Mutating a minibinder against an FMN-binding negative transcriptional regulator

The surface that the binder covered was a stretch of beta strands on an FMN-binding negative transcriptional regulator from Pseudomonadota. It offered aromatic and aliphatic side chains alongside a few histidines and arginines, and the 86-residue minibinder lay against it with its third and fourth helices.

Target sequence: MIHPFSTWTNQDVADLIAAHPLAWIVSSGPAGFHATPLPLLADLDGEGRLVSLTGHMARSNPLVEVLERDGRALALFMGPHGYISPSWMSDRTQAPTWNYAVLRVEVRVRFSAVTVDEALDRLSSAMEVDRPKAWSPDEMGERLHRLGRGVIAFRADVERLDGRFKLGQDERDDVYADIMTGLGPGDLADWMGRFNPDR

Starting binder sequence: GESEEEREERRRRNEAAFEALMAELEAVETKEEMNAVFRKYMKDANPELGEYLAALYAIMSELFDQGYSKEQRFDQALGVYYAFFS

A model of the two together, with the target as the first chain:
Amino acid sequence: MIHPFSTWTNQDVADLIAAHPLAWIVSSGPAGFHATPLPLLADLDGEGRLVSLTGHMARSNPLVEVLERDGRALALFMGPHGYISPSWMSDRTQAPTWNYAVLRVEVRVRFSAVTVDEALDRLSSAMEVDRPKAWSPDEMGERLHRLGRGVIAFRADVERLDGRFKLGQDERDDVYADIMTGLGPGDLADWMGRFNPDR
Amino acid sequence: GESEEEREERRRRNEAAFEALMAELEAVETKEEMNAVFRKYMKDANPELGEYLAALYAIMSELFDQGYSKEQRFDQALGVYYAFFS
């Protein structure tokens, strides 16, 4: 394989979206291009493949009118990324680079394919998992009704998925070890370890 | 299909264009200046680069309007680049 950075599993995709749910939704329309960050939840089939994304946006968001006319969009998930400095390396002939975990998802947005209540419940459940005294939307009382009237829920059906995982897979063992030491613990280091399990 | 050699050459050209774009954006202080830089690079862009530039422009315009720092905008531009290319 010439580009090892394009090799990933269904689980890699699901885990990246779960850890980094805030994605850019990008569309084009007669008035130009529109982008907004939105939290998106992965909908998986029985084989663990990403089949759609579930989200919501304010009804006042310009993307609502754009996507109602033509639902085509990109969802861009930007996971951990960072500069990899040759200053960390014994081999000073190494070039600087960036490592990253990102997804490019071509989707077709369908409004009202999921209820606002379902979308909000799923988001809160996902974000509140493992929290002590986990919050739920019901705690908003009457304010939940006002929130619900101001938003619209959608499903974005996946038409094409491209993962880009440049995480040290192509590095010599000595360089990889130097990177992990120089980078230190954190999200990027965790993903580098995940993609290099035998090192 | 594209041959592997053609794909690598296209990747190199796109990377060079991205680096040149980022270098010009370093000097940008106003949205009008940013718009001018994007118009310059979009004029003769191949279809793949053009799609990237349009998506990047939409994102950077939103970040600029929201008052994000140059460093924050460039961090997002890097992530967008890797989502489109590599």

All structures and outcomes here were predicted by a model, and none was measured in an experiment. Each design was made by mutating the incumbent, the best binder up to that point, and was then compared with it.

1. The first design changed phenylalanine 84 to histidine in helix 4, where the phenyl ring had rested on the target's Leu74, Leu76 and Arg104. By the model, it was less likely to bind, and the starting binder remained the incumbent. Histidine hydrogen-bonded to Arg104 and still touched Leu76, but lost Leu74. The new bond probably did not repay putting a polar ring beside leucines.

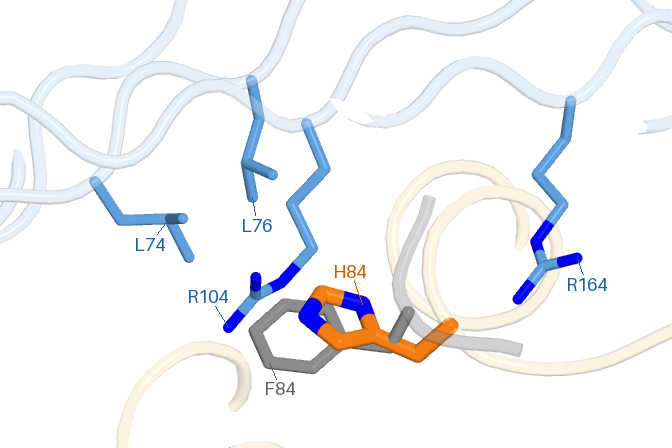
Phenylalanine 84 to histidine, with the old side chain in gray, the new one in orange, and the target's Leu74, Leu76, Arg104 and Arg164 in blue. These views use one predicted model apiece and draw its polar contacts as dashes; the text goes by what most predictions agree on, which may be fewer bonds.

2. In helix 3, the mutation of alanine 54 to glycine removed a methyl group that had touched the target's Phe33. The model judged this design more likely to bind, and it became the incumbent. Glycine only grazed Phe33, and no contact was gained, so the contacts left the improvement unexplained.

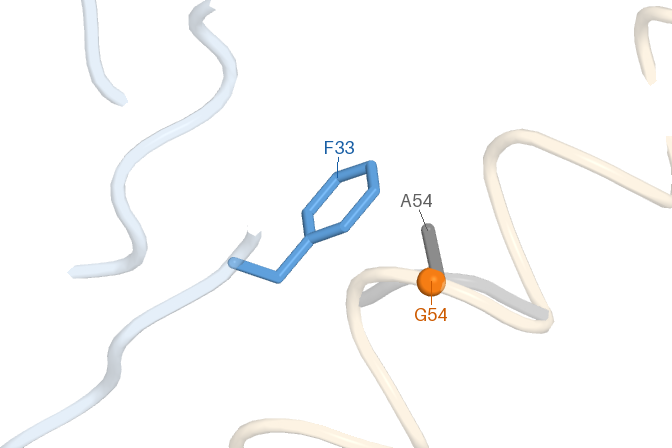
Alanine 54 to glycine, beside the target's Phe33.

3. Next came isoleucine 59 to leucine, at a helix 3 position that lay against the target's Trp24 and Val26. Binding became far less likely in the prediction, and the mutation was dropped. The model could not place the binder with confidence. Since the two side chains are isomers, the site may have depended on shape, particularly isoleucine's branch next to the backbone.

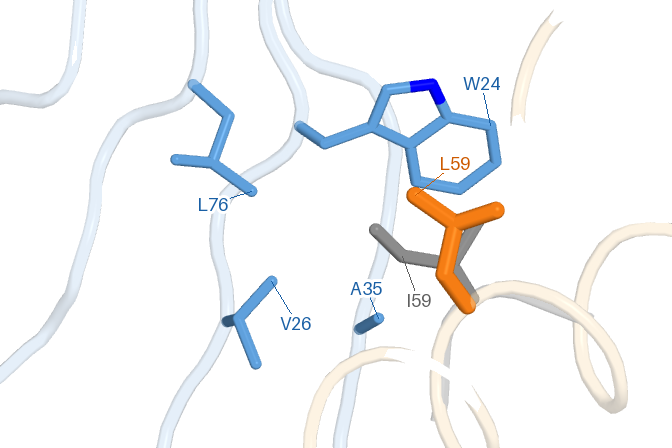
Isoleucine 59 to leucine, with the target's Trp24, Val26, Ala35 and Leu76.

4. Changing glutamate 51 to leucine altered a helix 3 residue that had formed a salt bridge with the target's Arg104. The result was more likely to bind, by the model, and took over as incumbent. Leucine settled against the target's Phe33, while other contacts shifted in both directions. Covering an aromatic ring was perhaps worth more than the salt bridge, since water competes strongly for charged groups.

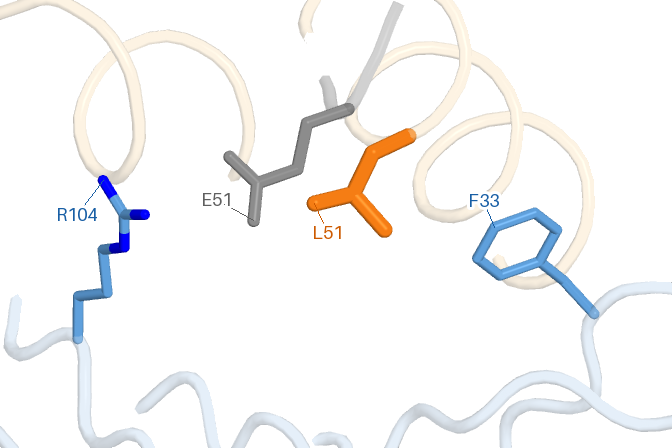
Glutamate 51 to leucine, with the target's Phe33 and Arg104.

5. One turn along the helix, the mutation was alanine 55 to valine. Alanine had scarcely reached the target's Val26 and Phe33. The predicted likelihood of binding rose, and valine was carried forward. It pressed against both residues and the target's Leu74, and the backbone of binder Ala83 gained a hydrogen bond to the target's Arg104. The two extra methyl groups seemed to fill a small hydrophobic gap.

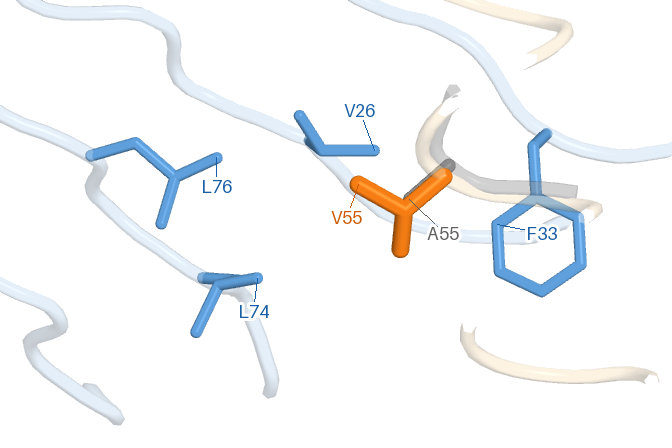
Alanine 55 to valine, among the target's Val26, Phe33, Leu74 and Leu76.

6. This design combined isoleucine 59 to leucine, leucine 63 to phenylalanine and alanine 83 to glutamate. The first two residues had touched the target's Trp24, with Ile59 also on Val26, and Ala83 had made backbone hydrogen bonds to the target's Arg104 and Arg164. The model found it far less likely to bind, so the incumbent stood. No reliable pose emerged. Leucine 59 had done similar damage alone and may have sufficed here, leaving the other two mutations unjudged.

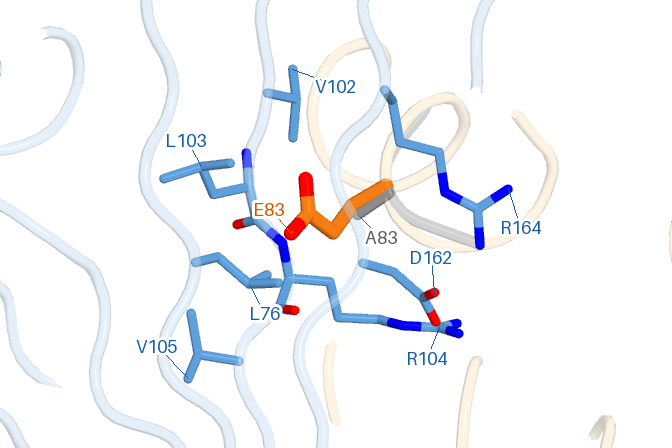
Alanine 83 to glutamate, with the variant laid onto the earlier design's pose near the target's Leu76, Val102, Arg104 and Arg164.

7. Valine 55 to tryptophan placed the largest side chain where valine had met the target's Val26, Phe33 and Leu74. The modelled chance of binding fell sharply, and valine stayed. Tryptophan touched the same three residues, but helix 4 lost Tyr82's contact with the target's Val102 and Ala83's bond to the target's Arg104. The indole was probably too bulky to let the binder sit as before.

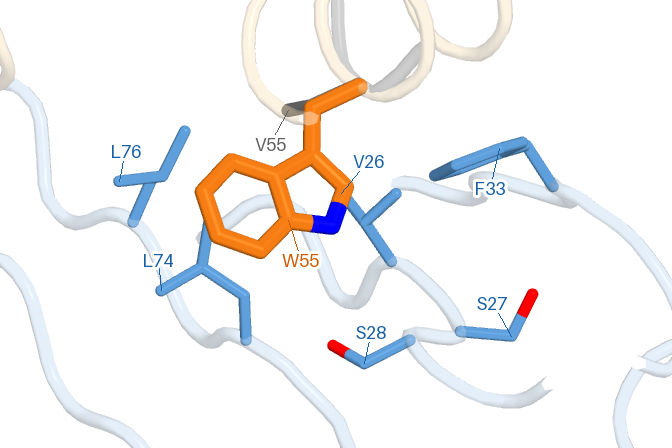
Valine 55 to tryptophan, with target residues including Val26, Phe33, Leu74 and Leu76.

8. The mutation of leucine 63 to methionine replaced a helix 3 side chain that leaned on the target's Trp24. This design was less likely to bind, according to the model, and was set aside. Methionine kept the Trp24 contact, while helix 4 gained some contacts and lost others. That exchange offered no clear explanation.

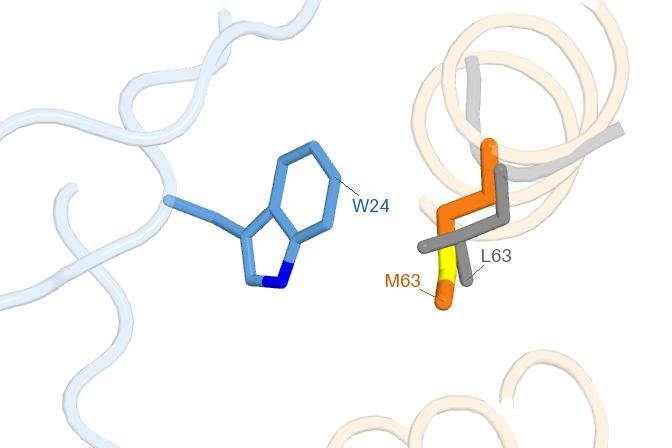
Leucine 63 to methionine, beside the target's Trp24.

9. With phenylalanine 84 to methionine, a flexible chain replaced the ring, which by then lay on the target's Leu74 and Arg104. The model rated binding less likely, and phenylalanine was retained. Methionine reached both residues, but the same two helix 4 contacts were lost as in design 7. Together with the histidine result, this suggested a preference for a side chain both flat and nonpolar.

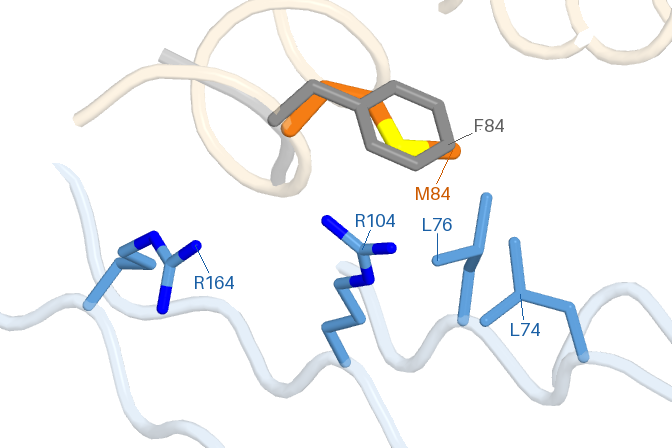
Phenylalanine 84 to methionine, with the target's Leu74, Leu76, Arg104 and Arg164.

10. Here leucine 63 to methionine was joined by glycine 79 to leucine and alanine 83 to valine, both in helix 4. Leu63 had touched the target's Trp24, Gly79 had only brushed its Met78 and Val102, and Ala83 had bonded through the backbone to its Arg104 and Arg164. The combination was more likely to bind, by the model, and all three mutations entered the incumbent. Met63 stayed on Trp24. Leu79 covered the target's Met78, His81 and Val102, and Val83 covered its Leu76, Met78, Val102 and Arg104. Binder Ser86 also gained a hydrogen bond to Arg164. Because methionine 63 had been unfavorable alone, the gain plausibly came from filling space under helix 4, though neither mutation there was tested separately.

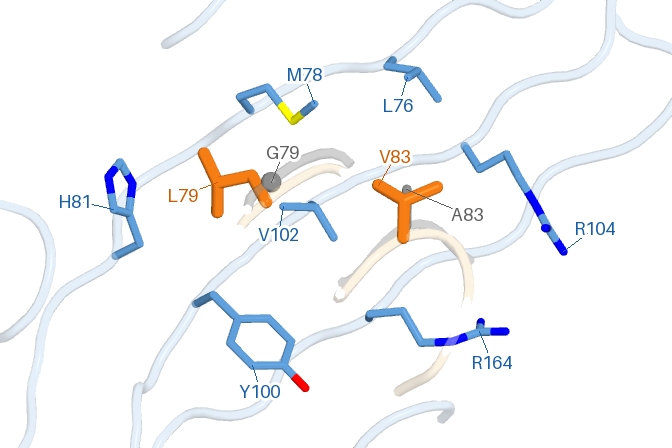
Alanine 83 to valine and glycine 79 to leucine, with target residues including Leu76, Met78, His81, Val102 and Arg104.

11. Tyrosine 82 to asparagine changed a helix 4 residue whose ring had met the target's Trp98 and Tyr100. Predicted binding became less likely, leaving the incumbent in place. Asparagine reached only Tyr100, and binder Ser86 lost its bond to the target's Arg164. A short polar side chain apparently could not span the two aromatic rings.

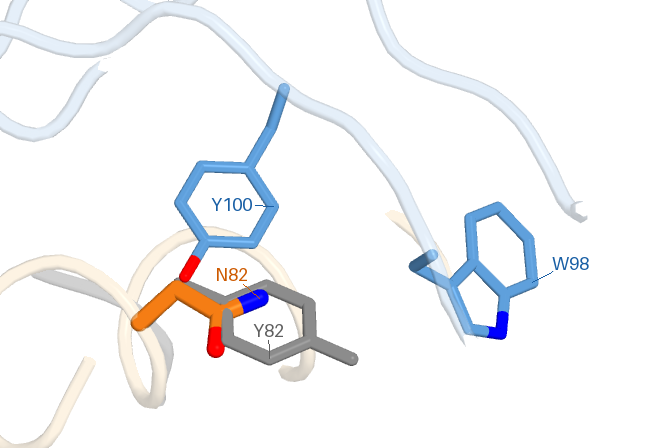
Tyrosine 82 to asparagine, with the target's Trp98 and Tyr100.

12. The mutation of isoleucine 59 to tyrosine revisited the contact with the target's Trp24 and Val26. By the model, this design was far less likely to bind, and it was discarded. Again there was no trustworthy pose. With both an isomer and a larger ring disfavored, a close fit to isoleucine's shape was the simplest reading.

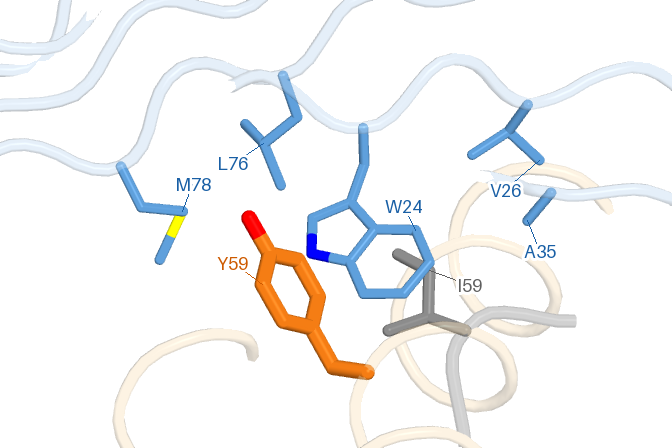
Isoleucine 59 to tyrosine, with the target's Trp24, Val26, Ala35, Leu76 and Met78.

13. At the end of helix 4 came phenylalanine 85 to leucine. In the incumbent, this ring had no consistent contact with the target. The model considered the variant less likely to bind, and it was not kept. Leucine just grazed the target's Arg164, while binder residues 55, 58 and 83 each lost a contact. The ring may have helped indirectly, by supporting the binder's own fold.

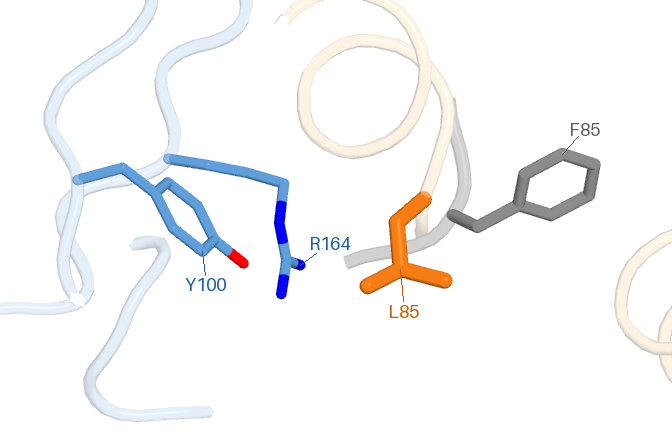
Phenylalanine 85 to leucine, with the target's Tyr100 and Arg164.

14. Glutamine 66 to methionine, aspartate 75 to isoleucine and leucine 78 to phenylalanine came together. Gln66 had made no lasting target contact, Asp75 had hydrogen-bonded to the target's His81, and Leu78 had touched the target's Trp98. The design came out less likely to bind in the model, and none of the three was adopted. On the target, Met66 reached Pro37, Ile75 met His81 and Trp98, and Phe78 met Trp98 and Tyr100. However, the hydrogen bond disappeared, as did contacts from binder residues 55, 58 and 82. Those losses may have outweighed the new packing, but no single mutation could be blamed.

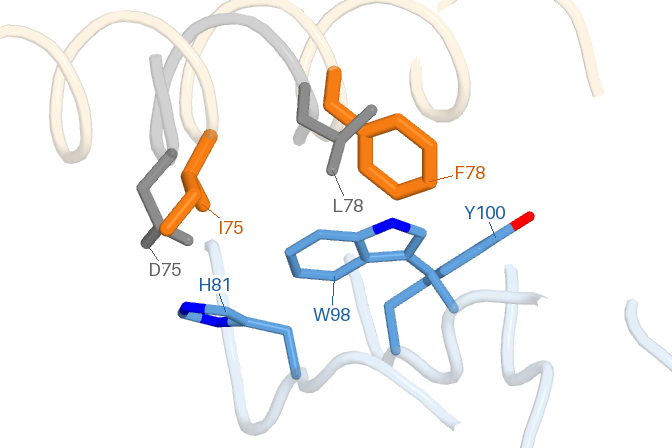
Aspartate 75 to isoleucine and leucine 78 to phenylalanine, with the target's His81, Trp98 and Tyr100.

15. Methionine 60 to leucine concerned a helix 3 residue with no regular target contact. The model found binding about as likely as before, so the incumbent held. Leucine also stayed clear of the target, consistent with a conservative swap outside the interface.

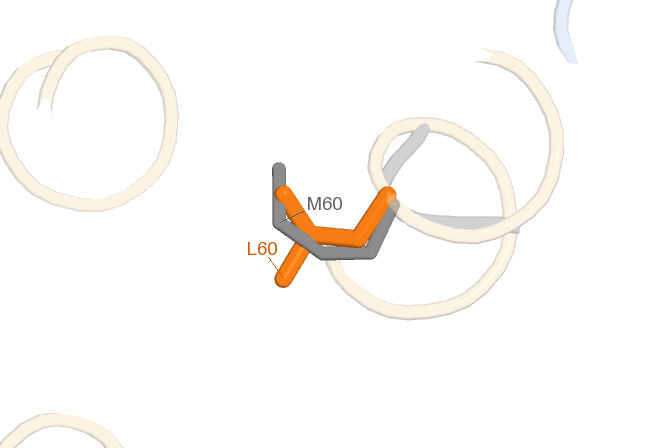
Methionine 60 to leucine, with no target residue close enough to be drawn.

16. Valine 55 to proline returned to the position facing the target's Val26, Phe33 and Leu74. This design was predicted to be far less likely to bind and was rejected. Proline missed Leu74, and binder residues 51, 84 and 86 also lost contacts. Lacking a backbone amide hydrogen, it probably distorted helix 3.

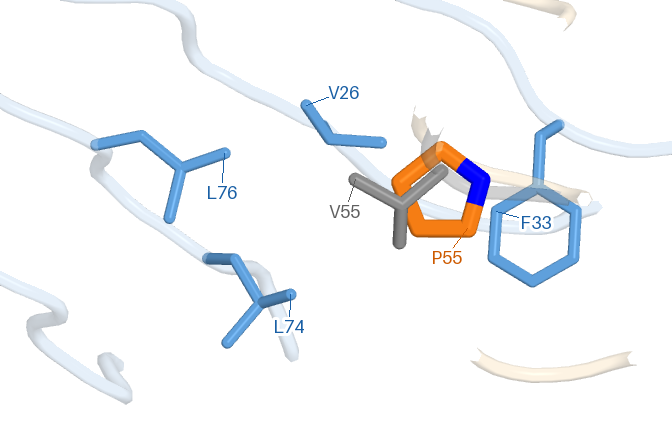
Valine 55 to proline, with the target's Val26, Phe33, Leu74 and Leu76.

The best binder overall was design 10, carrying Leu51, Gly54, Val55, Met63, Leu79 and Val83. By the model, it was far more likely to bind than the starting binder, and its interface was confidently predicted.

Final binder sequence: GESEEEREERRRRNEAAFEALMAELEAVETKEEMNAVFRKYMKDANPELGLYLGVLYAIMSEMFDQGYSKEQRFDQALLVYYVFFS

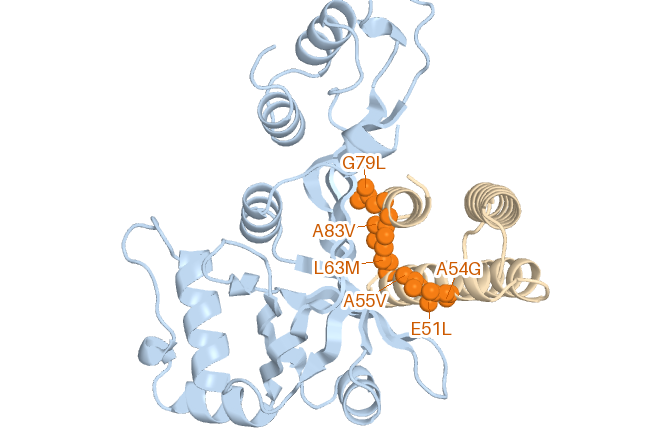
The whole final complex, with the target in pale blue, the binder in pale orange, and side chains that differ from the start as orange spheres.

What the predictions favored on this target was closely fitted hydrophobic packing. On helix 3, that meant isoleucine at 59 against the target's Trp24 and Val26, valine at 55 against its Val26, Phe33 and Leu74, and leucine at 51 on its Phe33, with glycine at 54. On helix 4, they favored tyrosine at 82 against the target's Trp98 and Tyr100, and phenylalanine at both 84 and 85. Leucine at 79 and valine at 83, over the target's Met78 and Val102, were favored as part of a combination. Hydrogen bonds ran from binder Asp75, Gln76 and Ser86 to the target's His81, Trp24 and Arg164, respectively, though none of those three binder residues was mutated alone. The predictions argued most strongly against leucine or tyrosine at 59 and tryptophan or proline at 55, and also against the replacements tried for the aromatic residues at 82, 84 and 85.